# Exploring a minibinder interface on a nuclear transport factor 2 family protein

The surface this binder covers combines a helix bearing charged and nonpolar side chains, neighbouring strands, and proline-containing loops. It belongs to a nuclear transport factor 2 family protein from Betaproteobacteria.

Target sequence: MPSPEQVVQAQLDAYNARDLDALLACYAADACMYAYPATLVAQGHAAIRERMRLRFAEPDLHAELRRRVVLGEVVIDDEIVTRNFPEGRGTQAMTMIYRVADGRIIDASVIAGTPVLDER

Starting binder, 81 residues: EIEEVIYDYFSKIWARAKEVIRELLEKLDKIERGTDASSEELEAVKQAIKSMVVEFVQIRGIKQDVDEVFEEVLEEIRKNR

This is the structural model for those sequences.
């Protein structure tokens, strides 16, 4: 059974590969995604899939892991994500908080920073 | 006003995510007309749209209730089908 850190790394790798099936395999069937602190944005594989289809449509999407903290079953990833915002390409700091049980992510919360647009 | 801001925001992302948004709109239309779509599919589509709204509210600093903005976005998306 993969460790919490191994599961979260596999999720990041799938995200950066835009591999929906590999990404969903990292999540429990009833897993919840939140905008921090408690705004539910997806529950279950069907909702997570549709959310990720929207995100994966961004041509420059890439999450760079800057720092990881592992606290038992909780993994916290501090990332800089390249995004295609309506205003243009830019970067956004994101802190991801994952809780892992039985080798699967059971919930994930995101704290999103203010986007910084690329210079033109 | 808020409707114009929503329209402007989503019209800019339409070209980049056009296929995915069109598929979400088709699923929503099927559910509203009582075709094959399940309640799970309806919730998945609504949650995907709501996640876009949450991002929009955060990026633009909108103070209006997320659920109210969400209903306005759904209305605007339907108008543009």
């Amino acid at each position: 059974m993969p460790s919490p850190e191994q599961v979260v790394q596999a999720q990041l790798d799938a995200y950066n590969a835009r591999d929906l099936d590999a990404l969903l395999a990292c999540y429990a069937a009833d897993a919840c995604m939140y905008a921090y602190p408690a705004t539910l944005v997806a529950q279950g594989h069907a909702a997570i899939r549709e959310r990720m289809r929207l995100r994966f449509a961004e041509p420059d999407l890439h999450a760079e892991l800057r720092r990881r903290v592992v606290l038992g079953e909780v993994v916290i990833d501090d990332e800089i994500v390249t995004r295609n915002f309506p205003e243009g390409r830019g970067t956004q700091a994101m802190t991801m908080i994952y809780r892992v049980a039985d080798g699967r992510i059971i919930d994930a919360s995101v704290i999103a920073g203010t986007p910084v647009l690329d210079e033109r | 006003e808020i409707e114009e801001v929503i329209y402007d925001y989503f019209s800019k992302i339409w070209a980049r995510a056009k296929e995915v948004i069109r598929e979400l709109l088709e699923k929503l239309d099927k559910i509203e007309r009582g075709t094959d779509a399940s309640s799970e599919e309806l919730e998945a589509v609504k949650q995907a749209i709501k996640s876009m709204v949450v991002e929009f509210v955060q990026i633009r600093g909108i103070k209006q209730d997320v659920d109210e903005v969400f209903e306005e976005v759904l209305e605007e998306i339907r108008k543009n089908r």

All structures and binding effects here are inferred by computation, not observed in experiments. Each step makes replacements in the current lead, the best binder so far, and is compared with it.

## Step 1: E23D, Q47F, K50F

What follows from E23D in helix 2, with Q47F and K50F in helix 3?

Result: The combination is predicted to strengthen binding and becomes the current lead. F47 gives up glutamine's hydrogen bond to the target Q43 backbone, but extends its packing from target A42 and A47 to L40, V41 and Q43. F50 meets target T39, where lysine had no lasting partner, and D23 keeps the salt bridge to target R53. Aromatic rings plausibly suit this largely nonpolar strand, though no replacement is isolated.

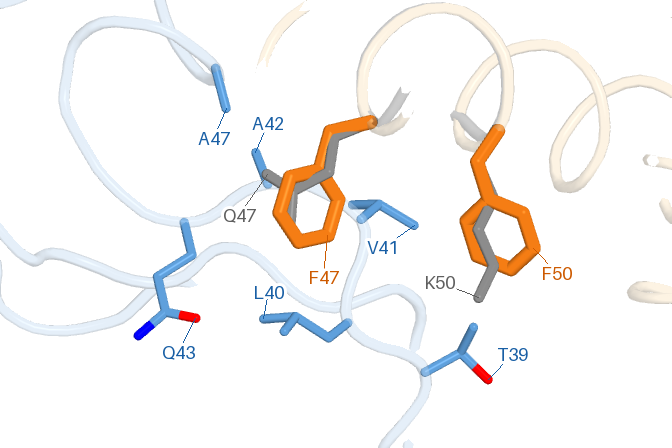
Q47F and K50F beside target T39 to Q43 and A47, with old side chains gray, new ones orange and target residues blue. Here and below, any dashes link polar atoms that lie close in one sampled model; the discussion ignores those that don't recur across predictions.

## Step 2: F50H

How does another ring fare, with F50H?

Result: Predicted binding weakens sharply. Phenylalanine rested against target T39, whereas the histidine variant cannot be placed reliably. A smaller, more polar ring may cover this strand poorly.

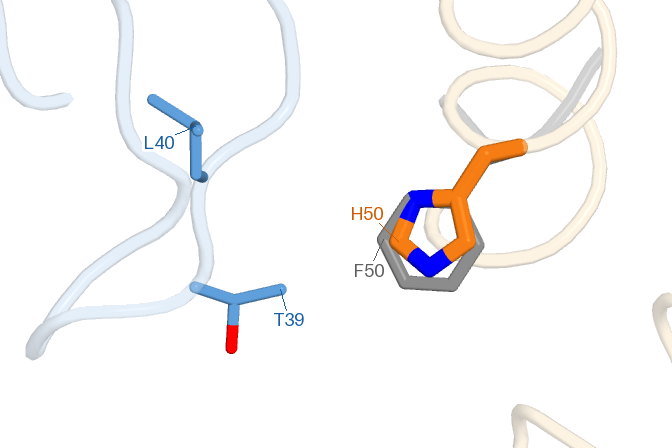
F50H near target T39 and L40.

## Step 3: K27T, A44Y, E55R

What about K27T in helix 2, with A44Y and E55R in helix 3?

Result: These are predicted to weaken binding greatly, leaving the binder's position uncertain. K27 formed a salt bridge with target E50, E55 paired with target R55 and R83, and A44 sat against target A46. Charge reversal or crowding could be responsible.

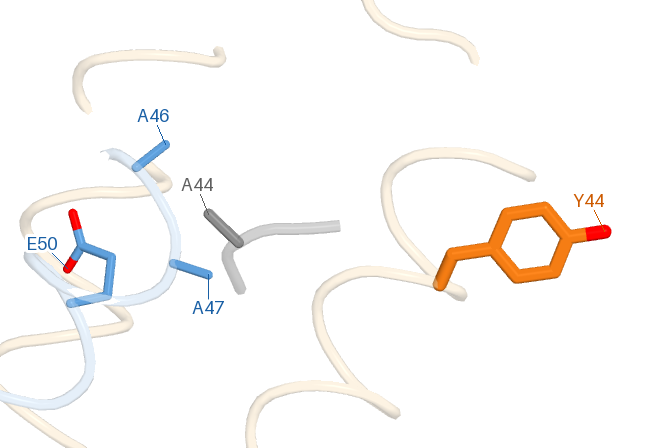
A44Y, overlaid on the earlier pose, near target A46, A47 and E50.

## Step 4: Y9L, R16S

What do Y9L in helix 1 and R16S in helix 2 do?

Result: The pair is predicted to weaken binding. Binder positions 9 and 13 both lose contact with target P86. Arginine lay against target N84 and hydrogen-bonded to its backbone, while serine only grazes target A57. The shorter side chains may lack the necessary reach.

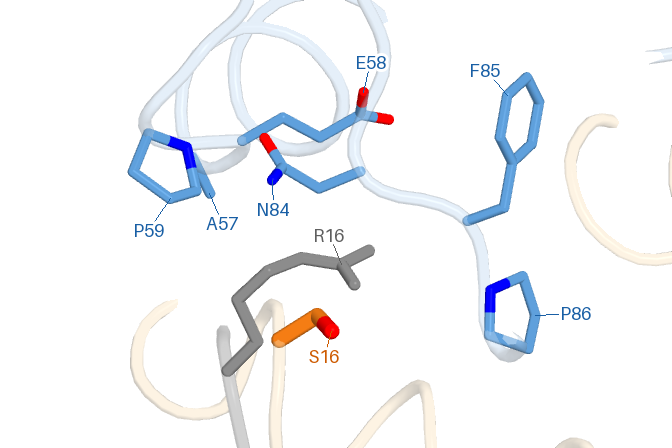
R16S near target A57, N84, F85 and P86.

## Step 5: I59Y

How does I59Y in helix 3 affect the interface?

Result: Binding is predicted to weaken. Isoleucine nestled against target F85 and P115, but tyrosine finds no stable contact, although binder R16 regains a hydrogen bond to the target F85 backbone. This nonpolar patch seems to prefer a compact side chain.

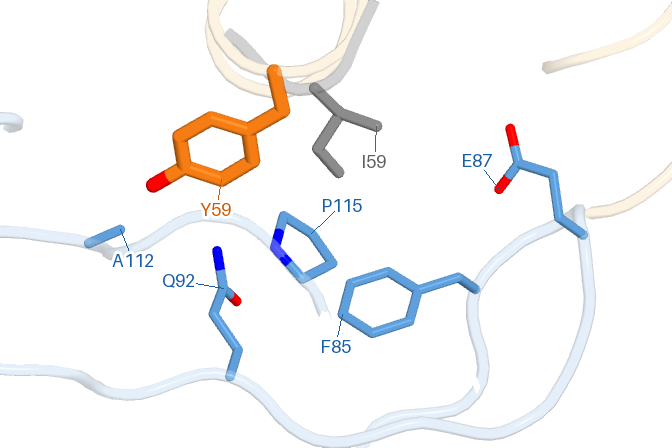
I59Y near target F85, E87 and P115.

## Step 6: V20I, I59L

What comes of V20I in helix 2 together with I59L?

Result: The prediction is weaker binding. I20 still meets target R53 and L54, and L59 still meets target F85 and P115. Elsewhere, binder R16 stops packing against target N84, and binder L24 against target E50. Small shape changes may shift the fit, but either replacement could be the cause.

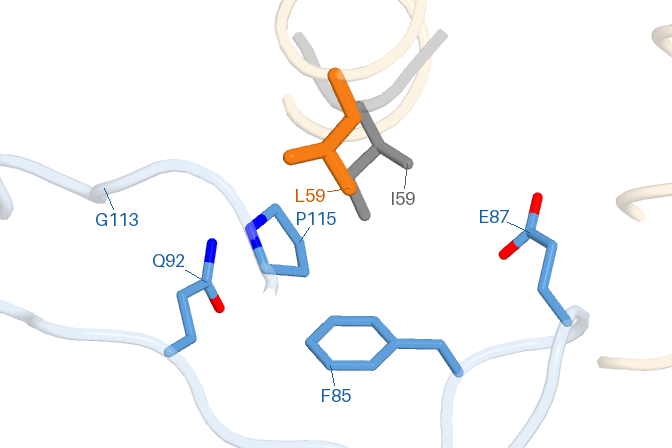
I59L near target F85, Q92 and P115.

## Step 7: A48V, Q58E

What if helix 3 receives A48V and Q58E?

Result: Binding is predicted to weaken severely, and no dependable complex emerges. A48 lay against target E50, and Q58 hydrogen-bonded to the target A112 backbone. Valine may crowd the helix, while glutamate lacks glutamine's hydrogen-bond donor.

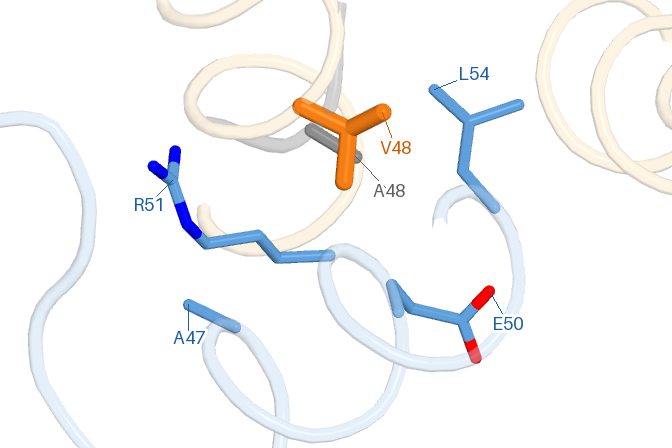
A48V near target A47, E50, R51 and L54.

## Step 8: V20I, D23W, A44K

How do V20I, D23W and A44K fare together?

Result: They are predicted to weaken binding greatly, and their contacts cannot be assigned. Previously, V20 touched target R53 and L54, D23 paired with target R53, and A44 met target A46. Tryptophan removes a complementary charge, and all three add bulk that may not fit.

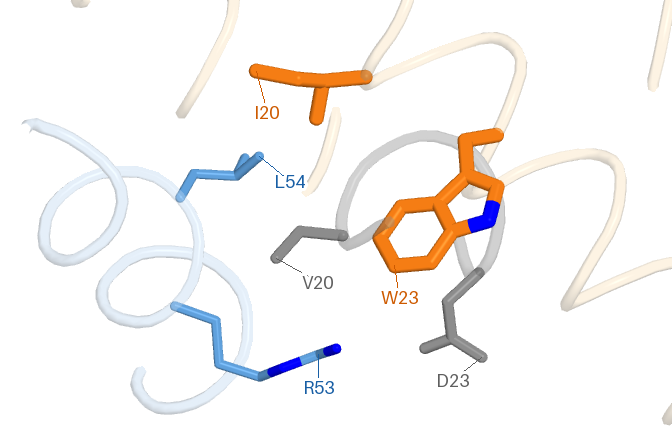
D23W and V20I, overlaid on the earlier pose, near target R53 and L54.

## Step 9: I59Y, E72R

What happens when I59Y comes with E72R in helix 4?

Result: Modelled binding weakens. Y59 retains isoleucine's contact with target P115 but loses target F85, and binder I13 leaves target P86. Position 72 has no consistent target contact with either charge, so tyrosine is the likelier cause, as step 5 suggests.

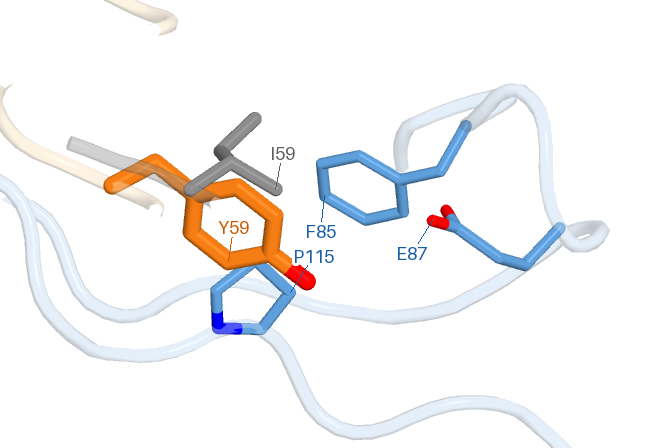
I59Y beside target F85, E87 and P115.

## Step 10: E40V

What does E40V do in helix 3?

Result: This replacement is predicted to weaken binding. Glutamate packed against target A46, which valine only brushes. Reach may matter more here than hydrophobicity.

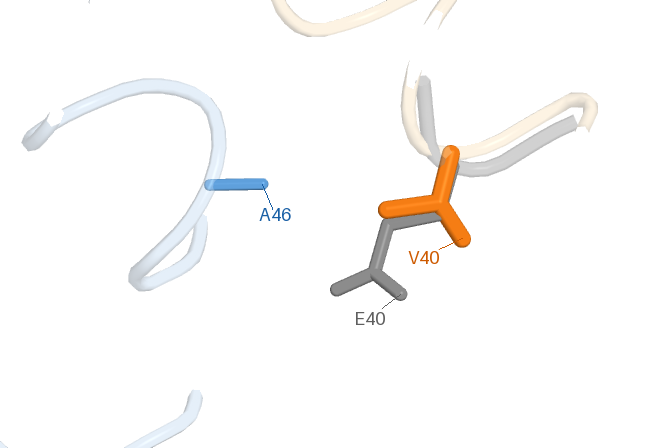
E40V beside target A46.

## Step 11: R16G

What follows from R16G alone?

Result: Weaker binding is predicted. Arginine's packing and backbone hydrogen bond at target N84 give way to a faint contact with target A57, and binder L24 loses target E50. Glycine may also loosen helix 2.

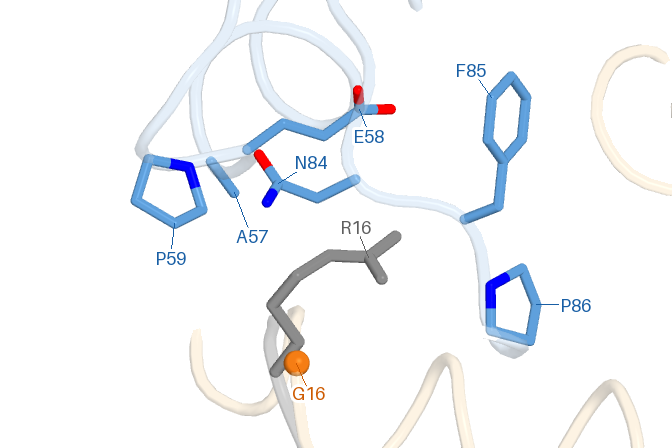
R16G near target A57, N84, F85 and P86.

## Step 12: E40R, F47H, F50L

How does helix 3 respond to E40R, F47H and F50L?

Result: Predicted binding weakens drastically, with no trustworthy placement. E40 touched target A46, while the phenylalanines covered target T39 to Q43 and A47. Losing that aromatic cover is a plausible cause, though E40R may contribute.

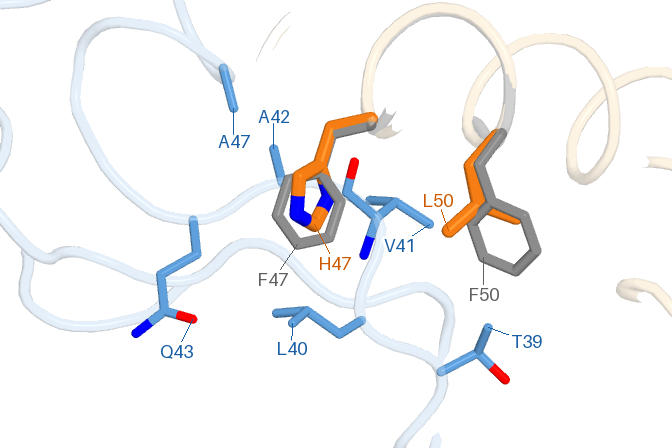
F47H and F50L beside target T39 to Q43 and A47.

## Step 13: V45I

What does V45I do in helix 3?

Result: It is predicted to strengthen binding greatly and joins the current lead. Valine had no lasting target contact, whereas the longer isoleucine reaches target E50. Binder R16 gains packing with target A57, and binder A48 with target R51. However, binder L24 loses target E50 and L54, and binder K27 loses its salt bridge. The interface appears to resettle, but these exchanges do not explain the size of the gain.

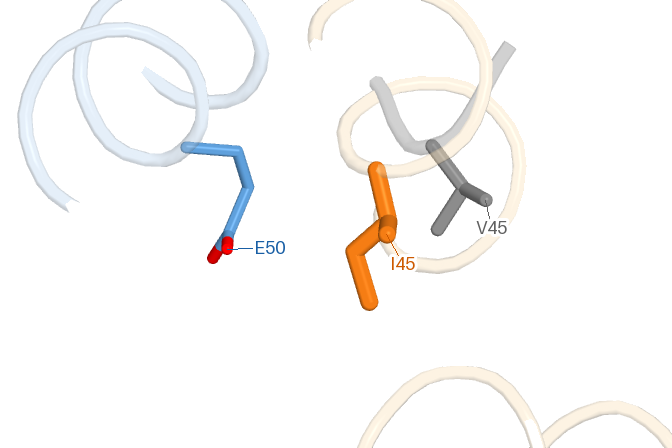
V45I beside target E50.

## Step 14: Y9A, A44P, F47Q

What comes of combining Y9A, A44P and F47Q?

Result: The trio is predicted to weaken binding sharply, leaving the complex unresolved. Y9 met target P86, A44 met target A46 and A47, and F47 covered target L40 to A42 and A47. Two rings disappear, and proline may distort helix 3.

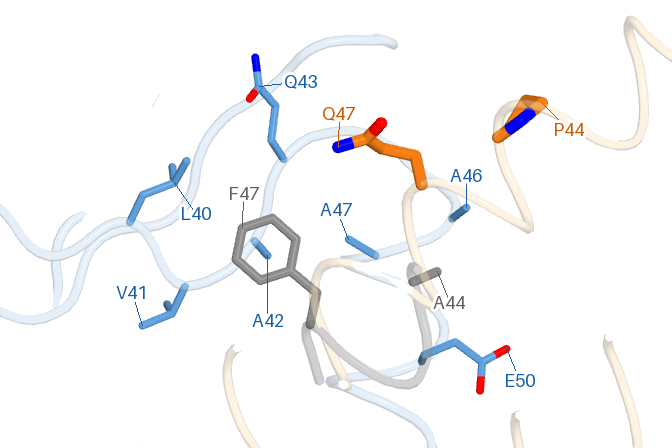
F47Q and A44P, overlaid on the earlier pose, near target L40 to Q43, A46 and A47.

## Step 15: A17V

How does A17V fare in helix 2?

Result: Binding is predicted to weaken greatly. Alanine skimmed target L54 and A57. Valine packs against target A57, while binder R16 loses target A57, E58 and its hydrogen bond to the target N84 backbone. Binder L24 and K27 recover their earlier contacts, which apparently does not compensate for displacing R16 in this setting.

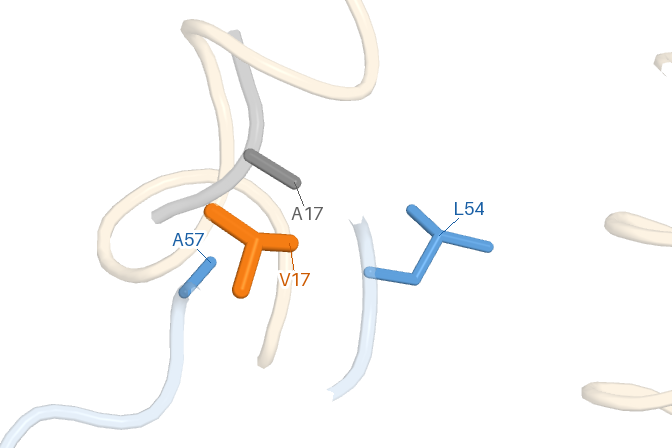
A17V near target L54 and A57.

## Step 16: W14P, A17V

What happens when A17V comes with W14P in the preceding loop?

Result: Together they are predicted to strengthen binding, and both enter the current lead. Tryptophan only grazed target L54, whereas proline sits against target N84. V17 now reaches target A57 and E58, and binder L24 regains target E50 and L54. In exchange, binder R16 loses target E58 and its hydrogen bond, binder I45 leaves target E50, and binder K27 approaches the like-charged target R53.

Comparison with step 15 shows that W14P makes the difference when V17 is present, perhaps by shaping the loop to accommodate valine. W14P alone is untested.

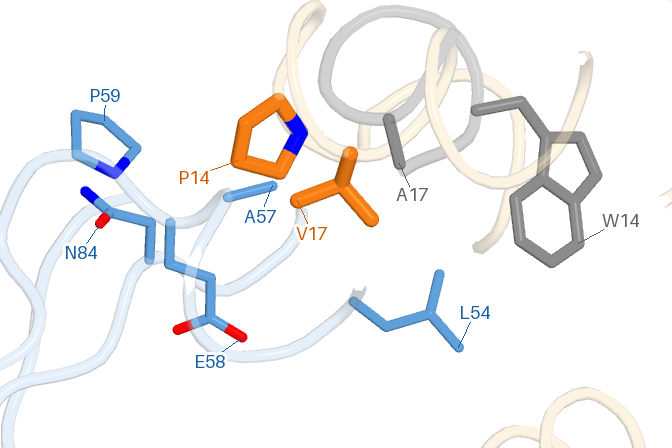
A17V and W14P near target L54, A57, E58 and N84.

## Step 17: V53A, I59Y

What if helix 3 receives V53A and I59Y?

Result: Much weaker binding is predicted. Y59 trades target F85 for Q92 while keeping P115. Binder F50 loses target V41, binder M52 loses target L54, and binder E55 loses its salt bridge to target R83. Neither residue at position 53 holds a target contact, so any effect of alanine may come through the binder's own packing.

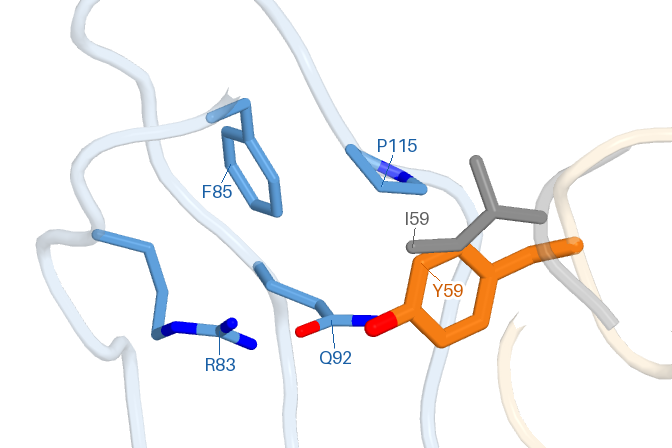
I59Y near target R83, F85, Q92 and P115.

## Step 18: L24Q, K27R, I59Y

What about L24Q and K27R in helix 2, with I59Y?

Result: The set is predicted to weaken binding. Q24 replaces leucine's packing against target E50 with hydrogen bonds and keeps target L54. R27 forms a salt bridge with target E50 but stays near target R53. Y59 retains target F85 and P115 and hydrogen-bonds to target E87. Target L54 gains binder I21 but loses binder M52. The contacts alone do not explain the decline; the new polar bonds may not repay the cost of shedding water.

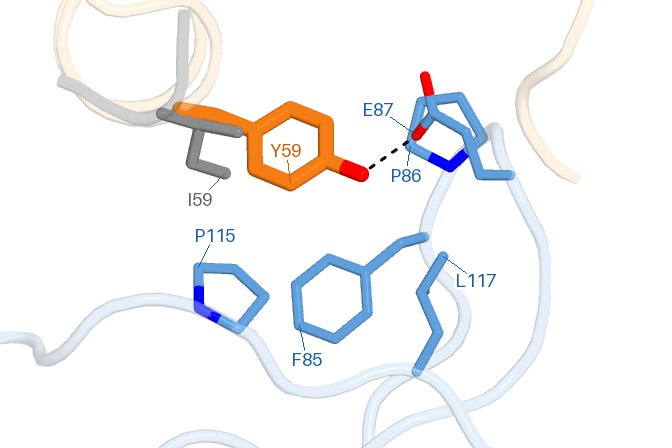
I59Y near target F85, P86, E87 and P115.

## The resulting design

The best design comes from step 16. It carries W14P, A17V, E23D, V45I, Q47F and K50F, and is predicted to bind far more strongly than the start, with a confidently modelled interface.

Final sequence: EIEEVIYDYFSKIPARVKEVIRDLLEKLDKIERGTDASSEELEAIKFAIFSMVVEFVQIRGIKQDVDEVFEEVLEEIRKNR

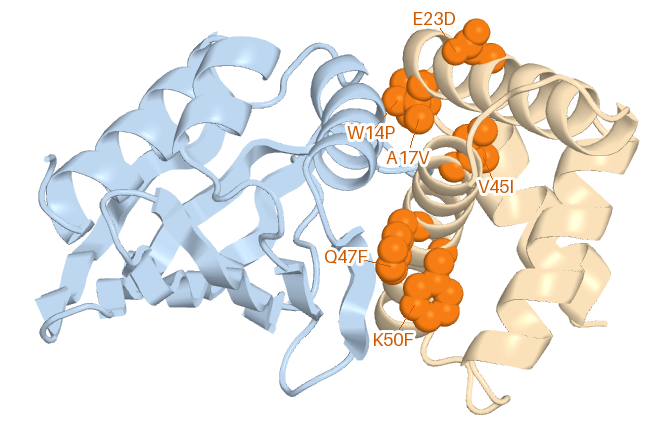
The whole final complex, with the target pale blue, the binder pale orange and side chains that differ from the start as orange spheres.

## What this target wants

Along binder helix 3, the predictions favor phenylalanines at 47 and 50 over the target strand, isoleucine at 45, and isoleucine at 59 against target F85 and P115. They favor glutamate over valine at 40 and, on evidence from combined replacements only, small residues at 44 and 48.

Elsewhere they favor P14 paired with V17, a long arginine at 16, and Y9 against target P86. Nonpolar V20, L24 and M52 surround target L54. The best model also matches charges: binder D23 with target R53, binder E55 with target R55 and R83, and binder R60 with target E87.

The predictions argue against histidine at 50, tyrosine at 59, tiny residues at 16, and V17 without P14. Polar residues at 47, bulk or proline at 44, and charge reversal at 55 also look unfavorable, though none is tested alone.